Side-chain changes in a minibinder against an Akkermansia glycoside hydrolase family 95-like protein

Target sequence, possibly a single domain of this Akkermansia protein: MQDGFQVILLAPALADGWKKGSATGLRTRGGLKVDLSWQNGRVQATATATRPGKFRFMHQGRKKDLSMNKGETARLDFPPLSH

Starting minibinder, 94 residues: SNPEEDYAVLRLAPQFRDWYVKIAREALEAYRGKLSPKRYDELKKIIEQLEKNGSATSKQVPEGEEDGGWNQFDNPIMLLMYLASKYAALKAAQ

Predicted structure:
């Protein structure tokens, strides 16, 4: 990990075997709580920072970088890859 | 101050429980050599909960523990999901 970003891998490779489900209360190092759900290759997540940090959210090679303050909530959406 | 424990919950659609449990077990064994015995046991227990109930809960892993290069995952459920997804993608590419 370089540049102080904590990399958060959201449910990689969900396209085939994970048609519908959810995971709530996932905590990561660096003070992040993640709730996520998926359906048919779409991954949606809500991330809440319990302390300030820089986070790189990744799914299927796509990324979103966020600098978050304590208590801040962000929504993340990774639609299915085009095919 | 509050004594409440942080828990993570994984829920699977019922029609995919058996498939997921099968894939997760295969992934766990495929990656066993890269997991500490404690981490292996935690993931195994999560799989057993999923098989029995279609859902699983797990406490957060204390900060600072080593787990063979998977330390970005504080919660064993998140680690299991990562390994199962990685394994399933590998099998699908064959």
């Amino acid at each position: 990990m370089q540049d102080g970003f904590q990399v958060i891998l959201l449910a990689p490779a969900l396209a085939d075997g994970w048609k519908k489900g959810s995971a709530t209360g996932l905590r990561t190092r660096g003070g992040l709580k993640v709730d996520l759900s998926w359906q048919n290759g779409r991954v949606q997540a809500t991330a809440t920072a319990t302390r300030p940090g820089k986070f790189r959210f990744m799914h299927q090679g796509r990324k979103k970088d966020l600098s978050m303050n304590k208590g801040e909530t962000a929504r993340l959406d990774f639609p299915p890859l085009s095919h | 101050s509050n004594p409440e424990e942080d828990y993570a919950v994984l829920r699977l659609a019922p029609q995919f429980r058996d498939w997921y449990v099968k894939i997760a077990r295969e992934a766990l064994e495929a990656y066993r050599g890269k997991l500490s015995p404690k981490r292996y046991d935690e993931l195994k227990k999560i799989i057993e909960q999923l098989e029995k109930n279609g859902s699983a809960t797990s406490k957060q892993v204390p900060e600072g523990e080593e787990d063979g290069g998977w330390n970005q995952f504080d919660n064993p459920i998140m680690l299991l999901m990562y390994l199962a997804s990685k394994y399933a993608a590998l099998k699908a590419a064959q």

The site centered on the target strand running from Lys20 to Arg29. The binder paired its own strand with it through the backbones of Val9, Arg11 and the adjoining Ala13. Binder side chains covered the target's nonpolar Leu9, Pro12, Leu26 and Trp38, while acidic binder loops met the target's Arg27, Arg29 and Arg51. Nothing was measured experimentally; all structures and outcomes were computational predictions.

Each mutant was made from, and compared with, the best design so far, called the reference. Its changes were carried forward only if it became the new reference.

1. A84G and S85T altered the binder's third helix. Ala84 had no stable target contact, whereas Ser85 lay against target Pro12 and Ala13 and hydrogen-bonded to the Pro12 backbone. Predicted affinity was essentially unchanged. Thr85 bonded instead to the backbone of target Ala13 and Leu14, suggesting that another small hydroxyl side chain could serve this loop.

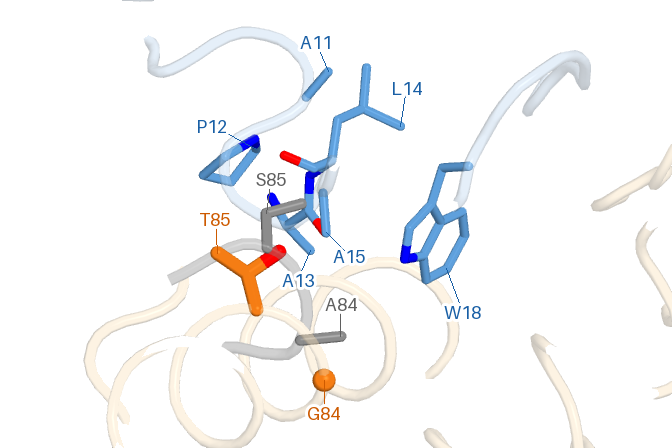
S85T and A84G near target Pro12, Ala13 and Leu14, with old side chains in gray, new ones in orange and target residues in blue. In every panel, a dashed line is a polar contact in that particular model; the text counts only contacts that most of the models share.

2. L10K and D74P replaced a strand leucine that rested on target Trp38 and a loop aspartate that formed a salt bridge with target Arg29. The modelled interface deteriorated. The binder could not be placed reliably, so new contacts could not be assigned. A charge on a nonpolar surface, or a loop constrained by proline, may have been responsible.

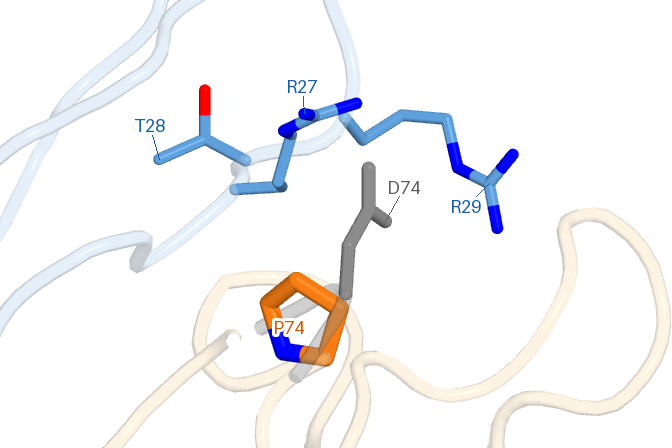
D74P beside target Arg27, Thr28 and Arg29.

3. E5D and Q60N each shortened a loop side chain by one methylene. Glu5 had lacked a steady partner; Gln60 had touched target Arg27 and hydrogen-bonded to the Gly25 backbone. The calculation favored this mutant, which became the reference. Asp5 formed a salt bridge with target Lys33, and Asn60 bonded to the backbone of both Gly25 and Arg27. Shorter side chains may have held their polar groups in place more easily, although neither change was tested alone.

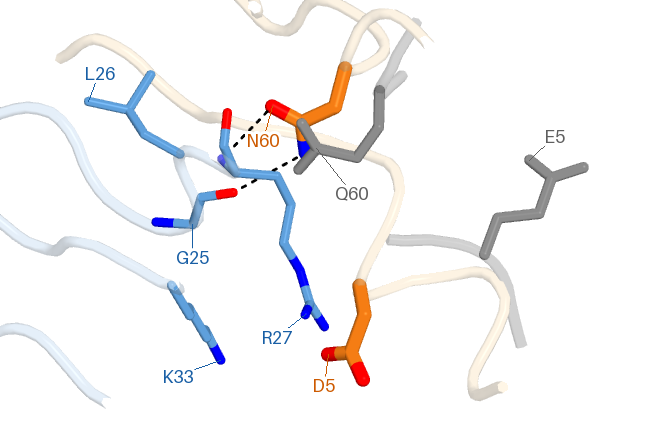
Q60N and E5D with target Gly25, Leu26, Arg27 and Lys33.

4. Y7T was combined with S85W. In the reference, Tyr7 on the binder strand grazed target Thr24 and Gly25, and Ser85 hydrogen-bonded to the backbone of target Pro12 and Ala13. Predicted affinity was lower. Thr7 remained peripheral, while Trp85 lay against the loop but lost the Pro12 bond. The indole was perhaps too bulky there, though a cost from Thr7 could not be excluded.

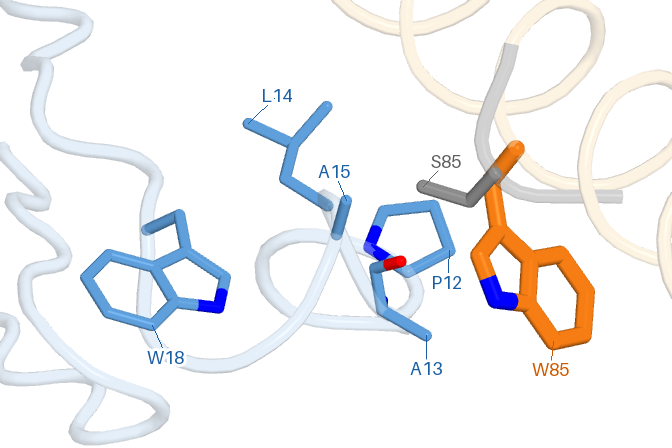
S85W with target Pro12 to Ala15 and Trp18.

5. D5Y and R11H replaced the aspartate paired with target Lys33 and the strand arginine that hydrogen-bonded to target Thr24 and the Ser22 backbone. The pair was disfavored by the calculation. Tyr5 leaned on Lys33 and bonded through its backbone to target Arg27, while His11 kept only the strand pairing. Losing the salt bridge, the Thr24 bond or both probably outweighed the gains.

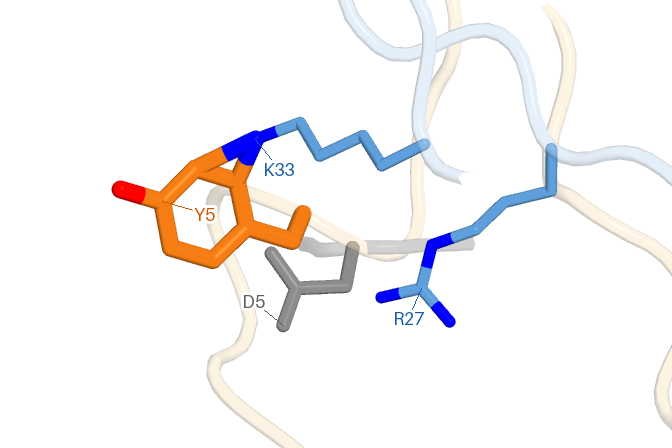
D5Y beside target Arg27 and Lys33.

6. L10R changed only the strand leucine lying against target Trp38. The modelled interface deteriorated. Arg10 reached both Ala23 and Trp38 of the target, but binder Arg11 lost its bond to target Thr24, and binder Trp19 left target Trp18. A long, charged side chain apparently fitted this nonpolar patch poorly.

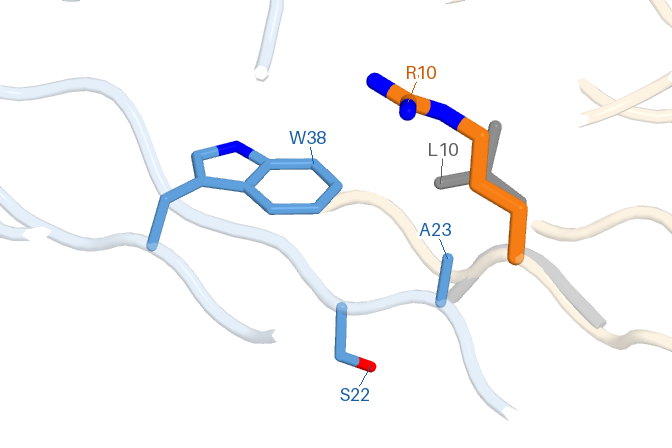
L10R with target Ser22, Ala23 and Trp38.

7. D67P put proline in place of a loop aspartate that had no lasting contact with the target. The calculation showed no clear preference. Pro67 also stayed out of the interface, so the loop seemed to tolerate both the stiffer backbone and the loss of charge.

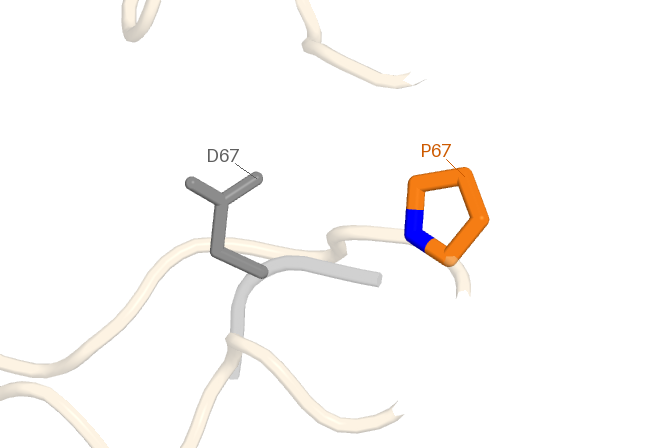
D67P, with the old binder overlaid on the new pose and no target residue near enough to draw.

8. N60Y replaced the loop asparagine that touched target Arg27 and hydrogen-bonded to the backbone of Gly25 and Arg27. Predicted affinity fell. Tyr60 still rested on Arg27 but made neither bond, and binder Arg11 and Asp74 also lost hydrogen bonds. The exposed target backbone probably suited a compact amide better than a ring.

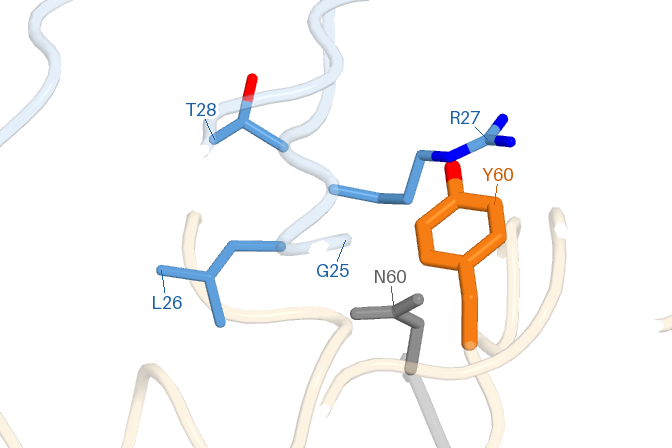
N60Y beside target Gly25 to Thr28.

9. D5P and R11A removed the side chains that engaged target Lys33 and Thr24, respectively. The calculation disfavored the mutant. Pro5 found no stable partner, and Ala11 retained just the backbone bond to target Ser22. As in mutant 5, strand pairing survived, which suggested that one or both of the original side chains contributed something beyond it.

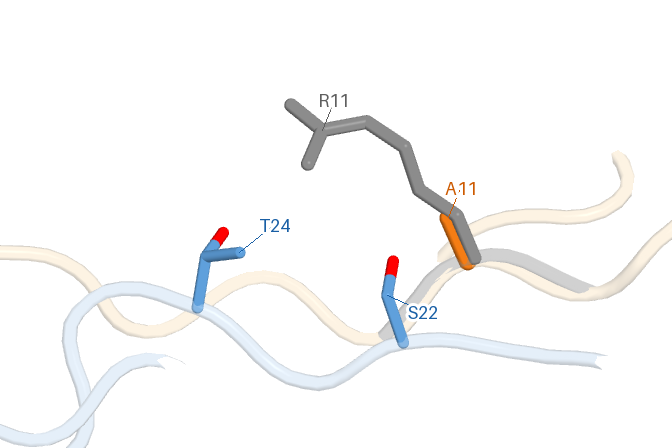
R11A with target Ser22 and Thr24.

10. F16E and Y20F lay in the first helix, where Phe16 contacted target Lys19 and Lys20, and Tyr20 contacted target Trp18. Predicted affinity stayed about level. Phe20 remained on Trp18, while Glu16 lay along Trp18 and Lys19 and hydrogen-bonded to the Lys19 backbone. This polar contact may have compensated for the missing ring.

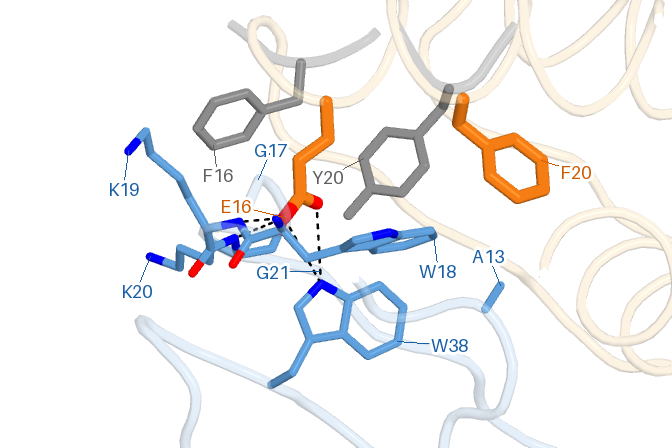
F16E and Y20F near target Trp18, Lys19 and Lys20, with the old binder overlaid on the new pose.

11. Y7H accompanied D74A. Tyr7 only brushed target Thr24 and Gly25, but Asp74 lay along target Arg27 to Arg29, with a salt bridge to Arg29 and a hydrogen bond to its backbone. The modelled interface neither improved nor deteriorated appreciably. His7 stayed marginal, and Ala74 scarcely reached the target. The aspartate's bonds may have done little more than repay the cost of removing water from it.

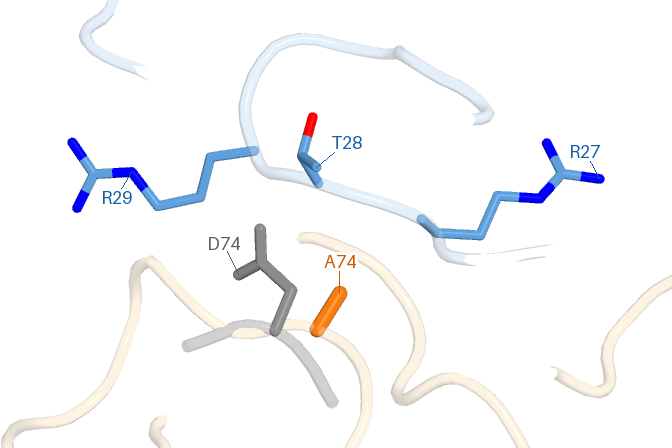
D74A beside target Arg27, Thr28 and Arg29.

12. N60Q and F73H changed the asparagine bonded to target Gly25 and Arg27 and a loop phenylalanine resting on target Leu9. Predicted affinity was lower. Gln60 preserved the asparagine's contacts, whereas His73 had no steady partner and neighboring Asp74 lost some of its own. This pointed to the loss of nonpolar packing at position 73, without isolating it.

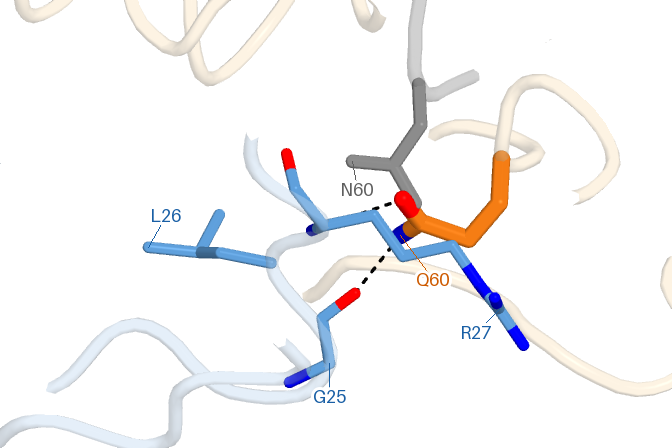
N60Q with target Gly25, Leu26 and Arg27.

13. N75V and S85I replaced a loop asparagine that touched target Leu26 and the serine bonded to the backbone of target Pro12 and Ala13. The modelled interface deteriorated. Val75 contacted target Arg27 instead, and Ile85 met Pro12 without hydrogen bonding. A preference for a small hydroxyl side chain at position 85 would fit mutants 1 and 4 too, although each carried a second change.

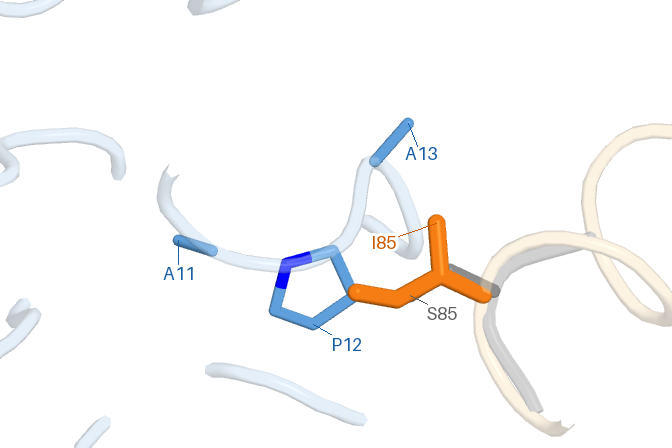
S85I near target Ala11, Pro12 and Ala13, with the old binder overlaid on the new pose.

14. D74G removed the side chain that ran along target Arg27 to Arg29 and paired with the Arg29 charge. The calculation was largely indifferent. Gly74 made a backbone hydrogen bond with Arg27, and binder Glu63 gained one to the backbone of target Gly30. These may have offset whatever the aspartate supplied.

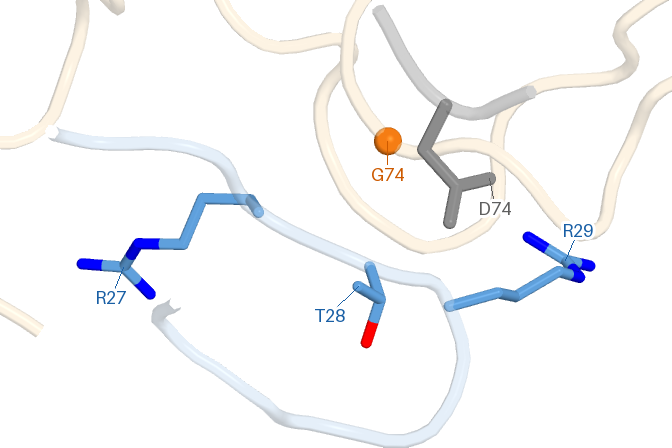
D74G beside target Arg27, Thr28 and Arg29.

15. D74F exchanged the same aspartate, the partner of target Arg29, for an aromatic residue. Predicted affinity was comparable to that of the reference. Phe74 covered target Arg27 to Arg29 without polar bonds, and binder Met81 gained contact with target Trp18. With alanine and glycine also tolerated, the salt bridge at this position appeared dispensable.

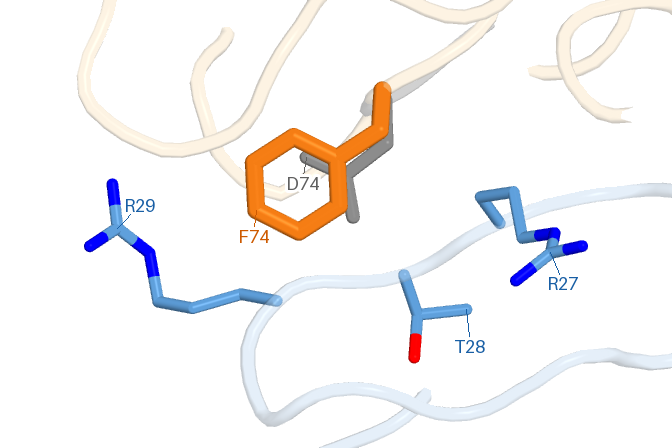
D74F with target Arg27, Thr28 and Arg29.

16. W19G and N60Y replaced a first-helix tryptophan lying on target Gly17 and Trp18 and the asparagine bonded to target Gly25 and Arg27. The combination was disfavored by the calculation. Gly19 hardly reached Gly17, and Tyr60 held no stable contact. Since N60Y had been unfavorable alone, any separate cost of removing the tryptophan remained uncertain.

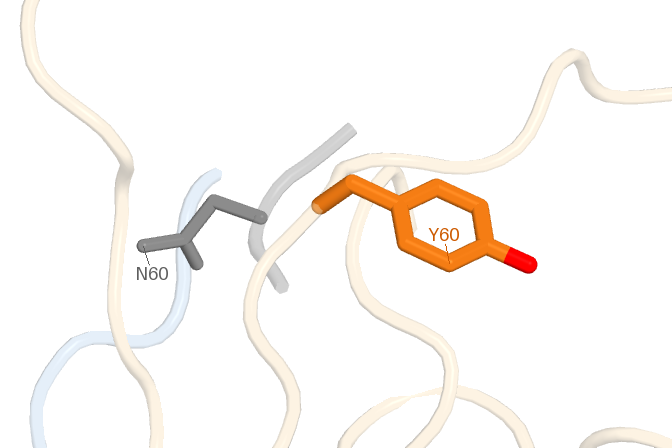
N60Y, with the old binder overlaid on the new pose and no target residue within drawing range.

17. L10H and Q72D altered the leucine on target Trp38 and a loop glutamine that skimmed target Arg29. Predicted affinity dropped. His10 kept the Trp38 contact and added a hydrogen bond to the target's Ser22 backbone; Asp72 made only glancing contacts. Together with the lysine and arginine mutants, this suggested that position 10 needed nonpolar character more than an extra bond.

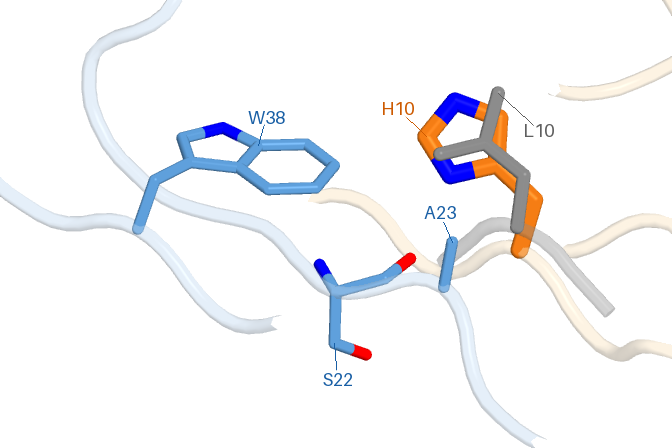
L10H with target Ser22, Ala23 and Trp38.

18. Y82E changed a third-helix tyrosine that had touched target Leu9 and Pro12 in the starting design but had no persistent contact in the reference. The modelled interface improved, and this mutant became the reference. Glu82 lay against Leu9 and formed a salt bridge with target Arg29, while binder Asn75 gained a backbone bond with target Arg27. Glutamate plausibly suited this border between nonpolar and basic surface, offering methylenes to one and a carboxylate to the other.

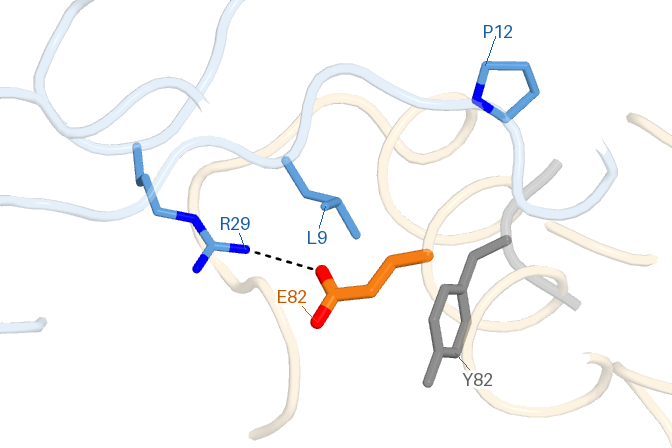
Y82E with target Leu9, Pro12 and Arg29.

19. A24M in the first helix was paired with D67P in a loop; neither original residue had a steady target contact. Predicted affinity was higher, and both changes were kept. Neither new residue engaged the target, but the binder shifted, bringing its Trp19 and Tyr20 against target Lys19 and bonding Tyr20 to the target's Trp18 backbone. The effect was presumably indirect. D67P alone had been neutral in an earlier reference, hinting at Met24 or the combination, but the contacts did not reveal the cause.

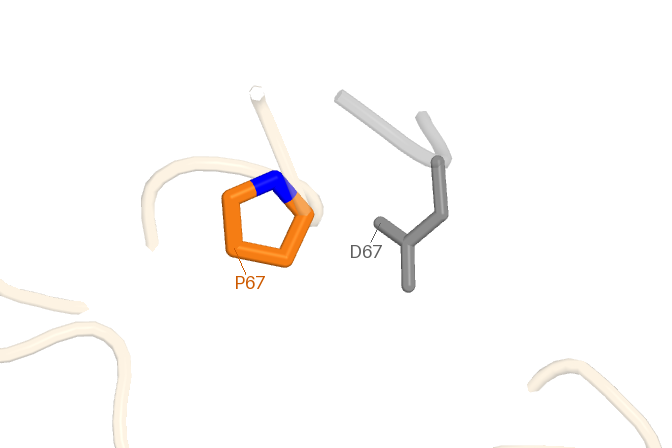
D67P, with the old binder superposed on the new pose and no target residue close enough to show.

Mutant 19 was the best design overall, and the calculation favored it over the start by a wide margin. It carried E5D, A24M, Q60N, D67P and Y82E.

Final sequence: SNPEDDYAVLRLAPQFRDWYVKIMREALEAYRGKLSPKRYDELKKIIEQLEKNGSATSKNVPEGEEPGGWNQFDNPIMLLMELASKYAALKAAQ

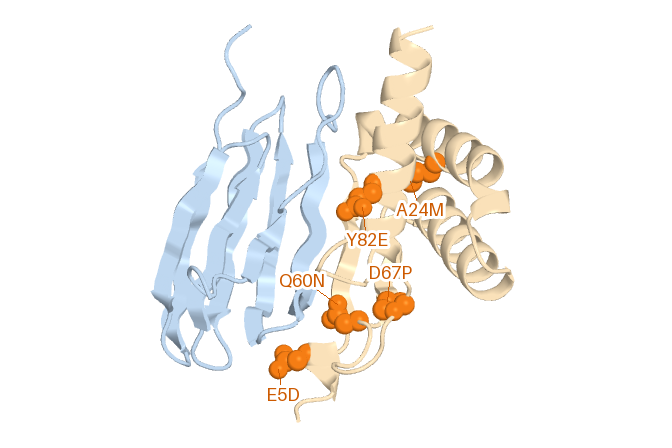
The final complex, with the target in pale blue, the binder in pale orange and the side chains that differ from the start as orange spheres.

Against this target, the predictions favored a binder that paired its backbone at positions 9, 11 and 13 with target Thr24, Ser22 and Lys20, and flanked that pairing with nonpolar side chains. Binder Leu10 on target Trp38 was the best-supported example. In the final model, binder Ala8, Phe73 and Met78 also covered target Leu26, binder Met81 met target Trp18 and Trp38, and the first helix's aromatic residues at 16, 19 and 20 lay along target Trp18 to Lys20.

The favored polar residues on the binder were a compact amide at 60 for the backbone of target Gly25 and Arg27 and, on the evidence of paired changes, aspartate at 5 near target Lys33, arginine at 11, and serine or threonine at 85. Glutamate was preferred to tyrosine at 82, although in the final pose it rested on target Pro12 without its earlier salt bridge. Met24 and Pro67 were favored together, away from direct contact.

Binder position 74 tolerated varied side chains despite its contacts, and 16 accepted glutamate alongside Phe20. The calculation argued against charged or polar residues at 10 and tyrosine at 60 and, less certainly, against bulk at 85, histidine at 73, or giving up Asp5 and Arg11 together.